Tuning a minibinder against ribosomal protein S13

The binder covered a mostly helical face of eukaryotic 40S ribosomal protein S13, where exposed hydrophobic side chains lay between two clusters of positive charge. All structures and verdicts on binding here came from predictions of the interface, and none was checked by experiment.

Target sequence: MFSKISNVCKGMAPEIPEDLYHLVKKAVSIRKHLERCRKDRDSKYRLILVESRIHRLARYYKTSKALPPSWRYESSTASTLIG

Starting sequence of the 69-residue minibinder: SERRRIRELRRMIRRALRILRRSKDPQIRAIAASIREDFERNPGLGVYSLELMLSQLRILLAAHAEDNQ

Predicted starting complex, target first:
Amino acid sequence: MFSKISNVCKGMAPEIPEDLYHLVKKAVSIRKHLERCRKDRDSKYRLILVESRIHRLARYYKTSKALPPSWRYESSTASTLIG
Amino acid sequence: SERRRIRELRRMIRRALRILRRSKDPQIRAIAASIREDFERNPGLGVYSLELMLSQLRILLAAHAEDNQ
């Protein structure tokens, strides 16, 4: 895990730690699925759990200063965080 | 004021968790329990985080209500 974060931070575009980036990517993927399958309750529940992990991890990184205190995950703009 | 808003949000979150604890759907209960744990372990959460928690609980409340009738 640390080696992946180190490599990404040295030469790649993500503004956020790699594990947080992967969680945001997963949330965006689930949201895209829900656009097609709006009544899929299991995916709605999965999205809640993934977004909860995003917020917990973001709080951790803000206290360790790996993430700016102004950083926010917004479901409506989350795809721009991984682009 | 922000303190008043935080108190209102916390009250709404506690009420939602009390309702969802009674859900017959174990998946709803498990997700609500996860939110409850995060809420209780982080008493200093601000308006942004509390509003997110409440929006998630409202999704569960809608599913709970649909299951009942």
């Amino acid at each position: 895990m640390f080696s992946k974060i180190s490599n990404v931070c040295k030469g790649m575009a993500p503004e956020i730690p790699e594990d947080l980036y992967h969680l945001v990517k997963k949330a965006v993927s689930i949201r895209k699925h829900l656009e097609r399958c709006r009544k899929d309750r299991d995916s709605k529940y999965r999205l809640i759990l993934v977004e909860s992990r995003i917020h917990r991890l973001a709080r951790y990184y803000k206290t360790s200063k790996a993430l700016p205190p102004s950083w926010r995950y917004e479901s409506s703009t989350a795809s721009t965080l991984i682009g | 004021s922000e303190r008043r808003r935080i108190r209102e949000l916390r009250r709404m979150i506690r009420r939602a968790l009390r309702i969802l604890r009674r859900s017959k759907d174990p998946q709803i209960r498990a997700i609500a329990a996860s939110i409850r744990e995060d809420f209780e372990r982080n008493p200093g959460l601000g308006v942004y985080s509390l509003e997110l928690m409440l929006s998630q609980l409202r999704i569960l409340l809608a599913a709970h209500a649909e299951d009942n009738q």

At the center, binder Ile31, Ile59 and Leu60 covered a patch formed by target Tyr45, Ile48 and Leu49. On one side, binder Asp25 and Asp67 paired with target Arg41. On the other, binder Asp38 paired with target Arg59, while binder Tyr48 and Leu52 rested against target His55.

The first mutant carried L45M, in a binder loop where leucine lay against target Arg59. Predicted affinity decreased sharply. Methionine found no lasting contact, suggesting that its flexible chain settled less readily there than branched leucine. The starting design remained the running best.

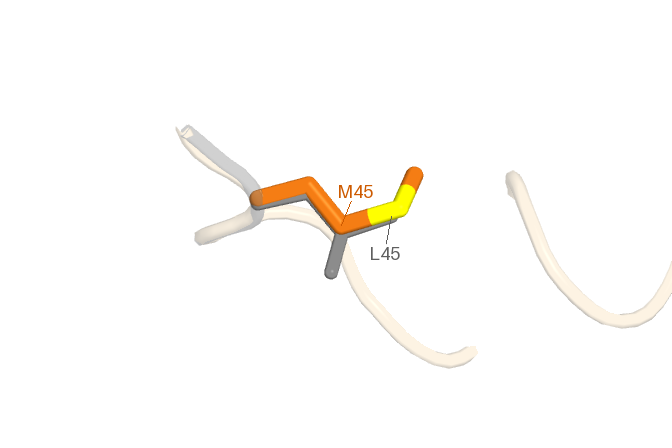
L45M, with the old binder overlaid on the new pose, the old side chain gray and the new one orange; target residues, blue in other close-ups, are too distant to appear. Only one of the repeated predictions is pictured each time, with dashes for its possible hydrogen bonds; the description keeps to bonds found in a majority of the models.

Next, I31V in the binder's second helix was paired with A63D in its third. Ile31 had touched target Tyr45 and Leu49, while Ala63 only grazed target Arg41 and Tyr45. The pair was predicted to strengthen binding and became the running best. Val31 kept both contacts and added target Ile48. Asp63 formed salt bridges with target Arg41 and Lys44 and a hydrogen bond to Tyr45, and binder Gln27 gained a hydrogen bond to target Asp42. A carboxylate beside two positive charges plausibly helped, although neither substitution was tested alone.

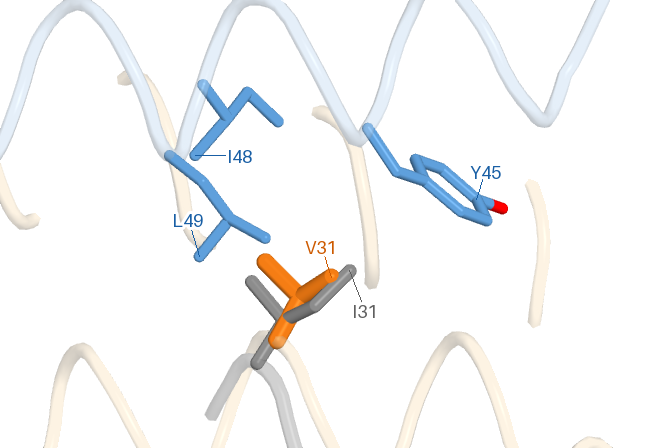
I31V beside target Tyr45, Ile48 and Leu49.

L60F and D63E then altered the leucine covering target Tyr45 and Ile48 and the aspartate bridging Arg41 and Lys44. The calculation strongly disfavored this mutant, and gave no reliable bound arrangement. Both side chains had grown, so crowding was possible, but there were no trustworthy contacts to show it.

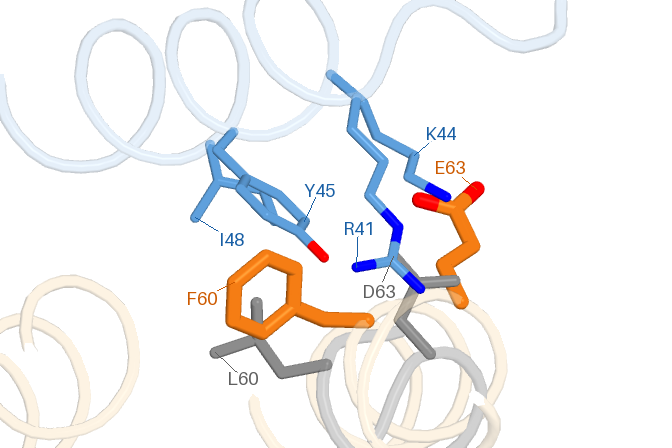
D63E and L60F overlaid on the earlier pose, with target Arg41, Lys44, Tyr45 and Ile48.

L45D put an acid in place of the loop leucine that leaned on target Arg59. Predicted affinity was essentially unchanged, and leucine stayed. Asp45 made a salt bridge to Arg59, which binder Asn42 now also touched. The charge pair may simply have repaid the loss of leucine's packing.

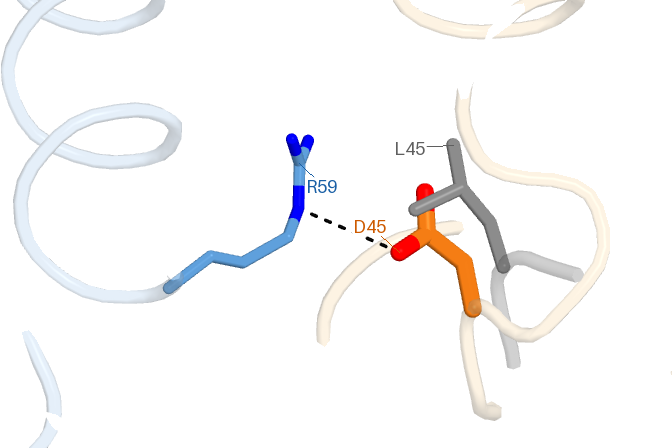
L45D next to target Arg59.

D63K reversed the charge of the binder residue that engaged target Arg41, Lys44 and Tyr45. It was predicted to destabilize the complex severely. The binder could no longer be placed with confidence, probably because lysine brought repulsion where two salt bridges had been.

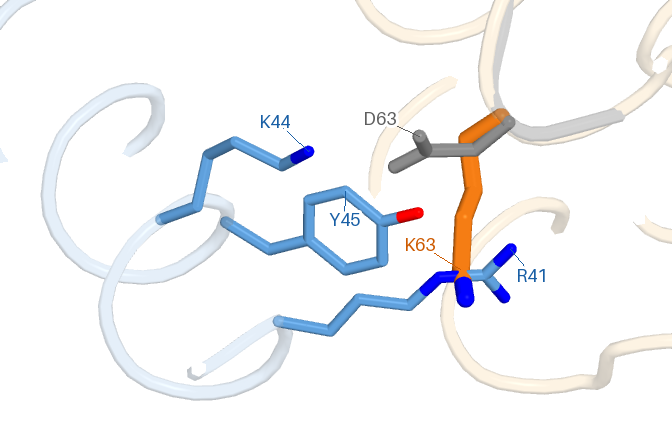
D63K overlaid on the earlier pose, near target Arg41, Lys44 and Tyr45.

Another mutant combined L45F, at the contact with target Arg59, and D63T, at the contact with target Arg41, Lys44 and Tyr45. Predicted binding weakened greatly. Phe45 still met Arg59, but Thr63 merely rested on Arg41, without the salt bridges or hydrogen bond. Binder Gln27 lost its bond to target Asp42, while binder Asp25 gained one to Tyr45. The missing charge was a likely cause, though phenylalanine may have contributed.

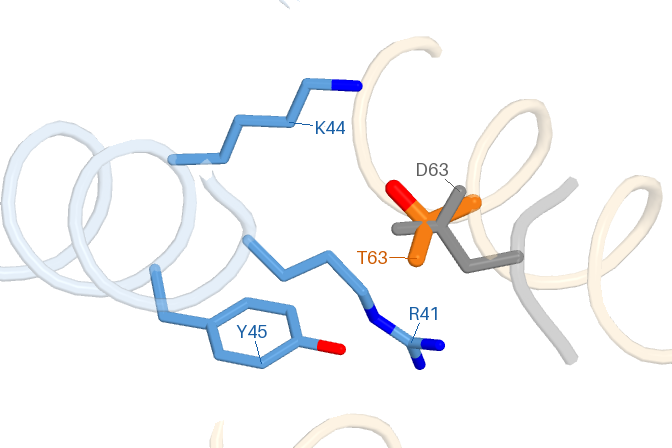
D63T with target Arg41, Lys44 and Tyr45.

E66L replaced a third-helix glutamate that had no persistent contact with the target. The calculation was indifferent, and the substitution was not kept. Leucine found no partner either, so this position apparently lay outside the working interface.

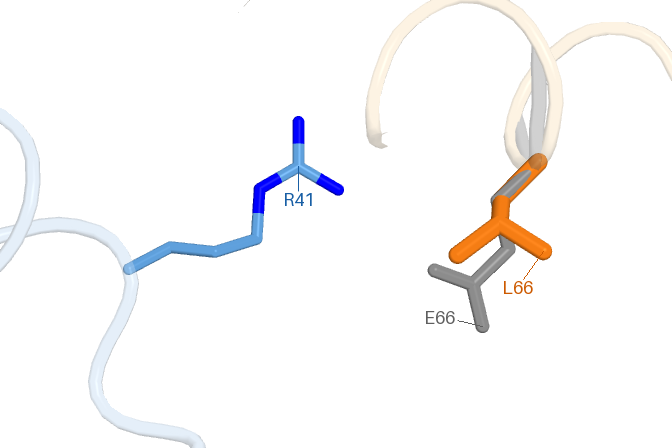
E66L and target Arg41.

L52F enlarged a leucine on the same helix that sat against target His55. It was predicted to boost binding and joined I31V and A63D in the running best. Phe52 retained His55 and also reached target Glu51 and Tyr73. Its broad ring probably covered surface that leucine could not span.

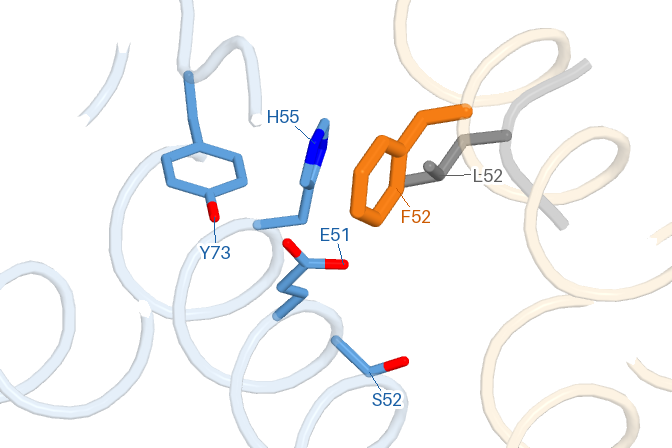
L52F among target Glu51, Ser52, His55 and Tyr73.

D38F introduced a ring on the second helix, where aspartate had touched target Arg56 and paired with Arg59. Predicted affinity fell steeply. Phe38 lay against target His55 and Arg56, and new hydrogen bonds linked binder Ser34 to Arg56 and binder Ser49 to His55. These gains apparently could not replace an acid facing two arginines.

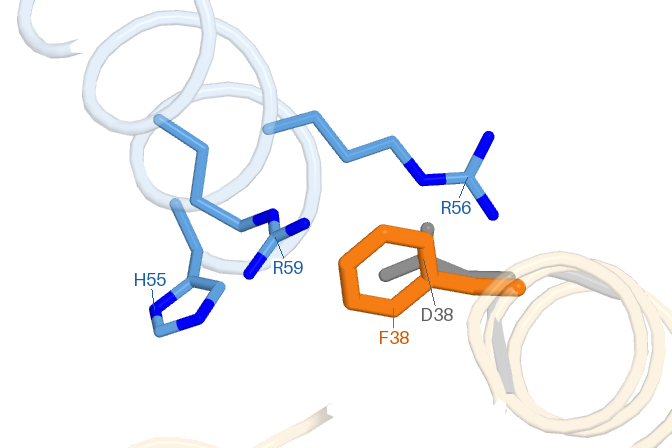
D38F facing target His55, Arg56 and Arg59.

L45Y and D63E came next, changing the leucine beside target Arg59 and the aspartate bonded to target Arg41, Lys44 and Tyr45. The calculation disfavored the combination. Tyr45 still touched Arg59, but binder Asp38 lost its salt bridge there. Glu63 kept both of its salt bridges while losing the hydrogen bonds to Arg41 and Tyr45. Either the longer acid or the bulkier loop residue could have been responsible.

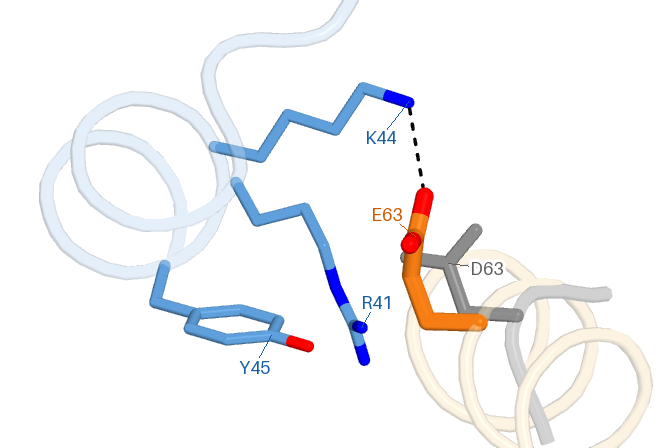
D63E alongside target Arg41, Lys44 and Tyr45.

I59D and L60I changed neighbors on the third helix, the first in contact with target Lys44 and Ile48, the second with Tyr45 and Ile48. Together they were predicted to diminish binding. Ile60 kept leucine's partners, but Asp59 made only a backbone hydrogen bond with Lys44. Binder Asp38 also moved its salt bridge from target Arg59 to Arg56. Losing hydrophobic cover on Ile48 may have been costly, even though binder Ile35 now reached it.

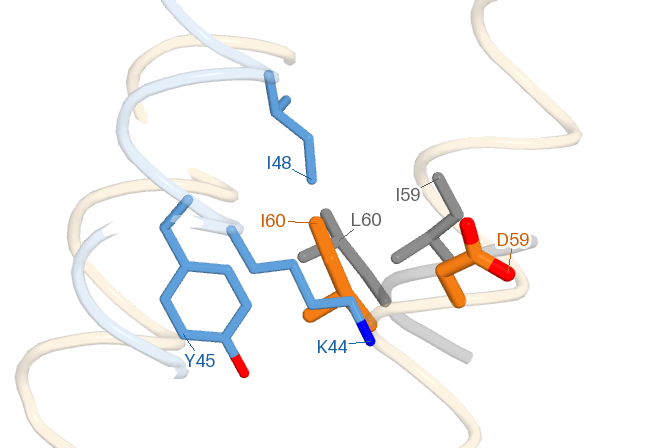
L60I and I59D with target Lys44, Tyr45 and Ile48.

L45Q exchanged the leucine resting on target Arg59 for a neutral polar residue. Predicted affinity decreased. Gln45 hardly reached Arg59, and although binder Asn42 gained a hydrogen bond there, Asp38 again switched to target Arg56. Leucine may have helped hold Arg59 in position for that acid.

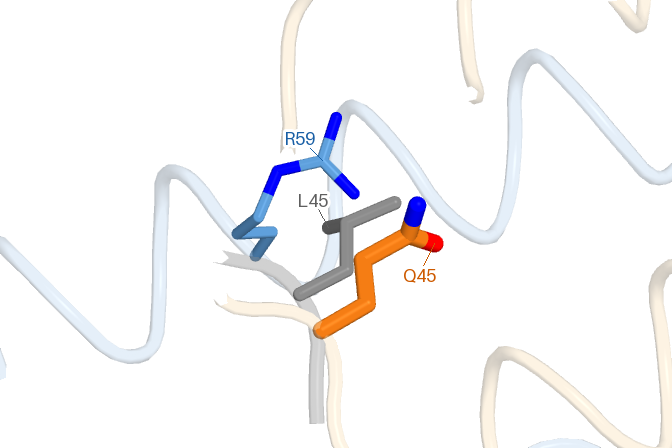
L45Q near target Arg59.

L45W placed a large aromatic ring at the same contact with target Arg59. It was predicted to weaken binding. Trp45 touched the arginine, yet binder Asp38 shifted to target Arg56, and binder Val31 lost target Leu49. The extra bulk may have nudged the binder out of its earlier fit.

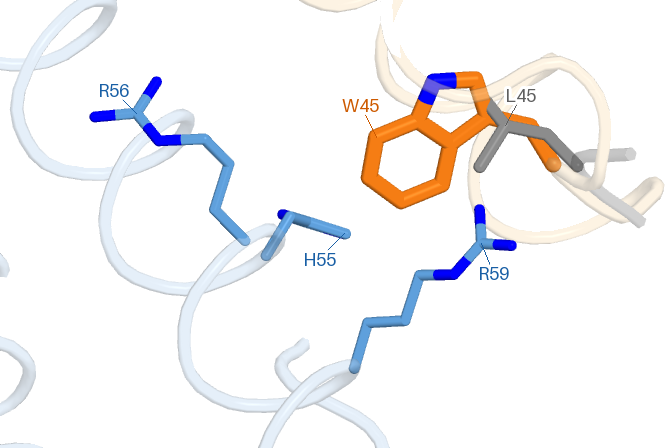
L45W with target His55, Arg56 and Arg59.

I28W, at a second-helix residue touching target Tyr45, was combined with D63Q, at the acid held by target Arg41, Lys44 and Tyr45. The calculation heavily disfavored the pair. No dependable complex emerged, which could have reflected tryptophan's size, the lost charge or both.

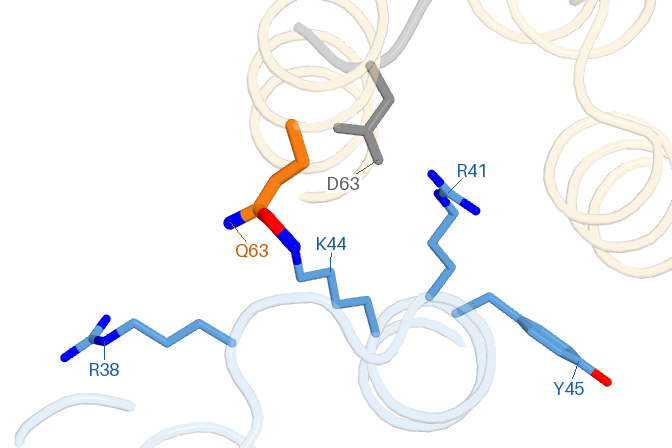
D63Q with target Arg38, Arg41, Lys44 and Tyr45.

Y48L and F52K replaced two third-helix rings. Tyr48 had contacted target His55 and Arg72 and hydrogen-bonded to the Tyr73 backbone, while Phe52 covered target Glu51, His55 and Tyr73. The mutant was predicted to destabilize the complex greatly, and its binding position was uncertain. Aromatic packing around His55 probably mattered, although the two losses could not be separated.

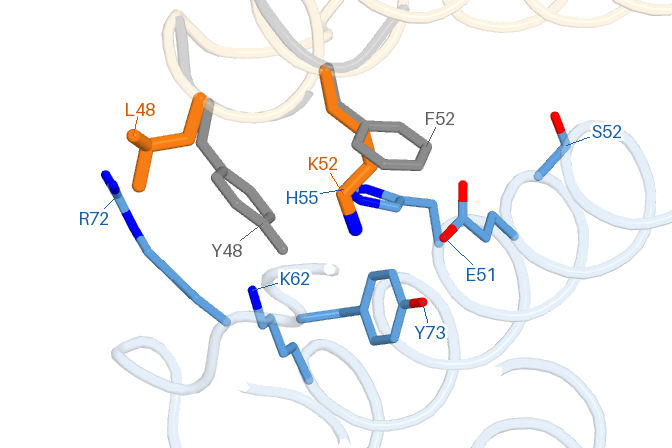
F52K and Y48L overlaid on the earlier pose, with target residues including Glu51, His55, Arg72 and Tyr73.

S49D and Q56S, also on the third helix, changed a serine that brushed target His55 and Arg59 and a glutamine lying against target Ile48. They were predicted to stabilize the complex and were kept. Asp49 packed against Arg59 and formed a salt bridge with it, Ser56 retained Ile48, and binder Phe52 gained target Ser52. A second acid on Arg59 and a closer fit allowed by serine were both plausible reasons, neither tested alone.

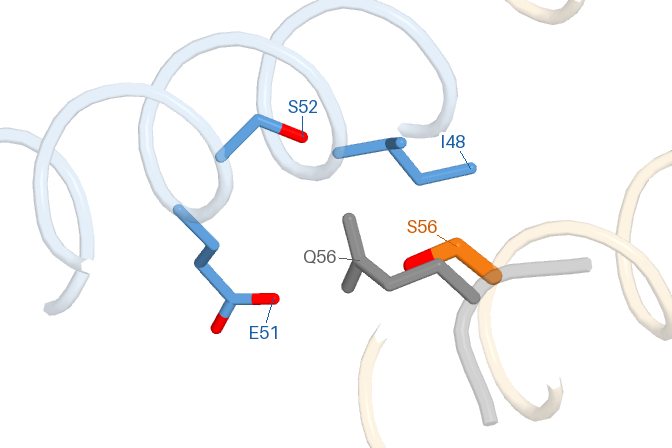
Q56S beside target Ile48, Glu51 and Ser52.

This mutant was the best overall. It carried I31V, S49D, L52F, Q56S and A63D, and was predicted to bind far more strongly than the starting design, with a confidently modelled interface.

Final sequence: SERRRIRELRRMIRRALRILRRSKDPQIRAVAASIREDFERNPGLGVYDLEFMLSSLRILLADHAEDNQ

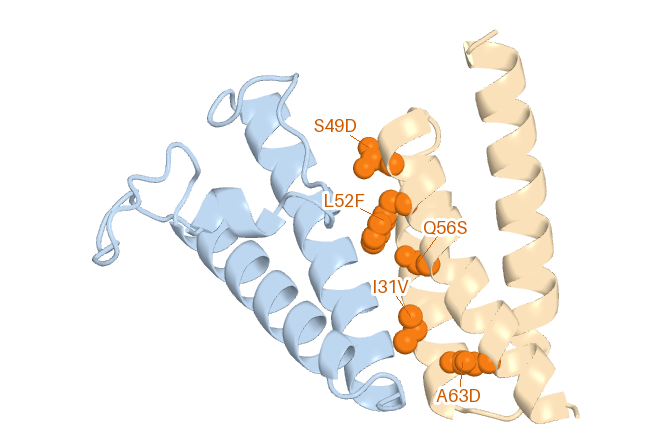
The final complex, with the target pale blue, the binder pale orange and side chains that differ from the start shown as orange spheres.

For this target, the predictions favored a hydrophobic center flanked by acids. Binder Ile28, Val31, Ile59 and Leu60 supplied aliphatic cover for target Tyr45, Ile48 and Leu49, with a small serine alongside at position 56. Binder Asp63 engaged target Arg41 and Lys44, supported at Arg41 by Asp25 and Asp67, while binder Asp38 and Asp49 shared target Arg59. Aromatic rings at binder positions 48 and 52 suited the surface around target His55, and at position 45 only aspartate matched leucine among the residues tried.

The predictions argued against a positive charge at binder position 63, a ring in place of Asp38, and methionine, glutamine or tryptophan at position 45. On the less direct evidence of paired substitutions, they also discouraged other replacements for Asp63, bulky rings at positions 28 and 60, an acid at 59, and removing the rings at 48 and 52.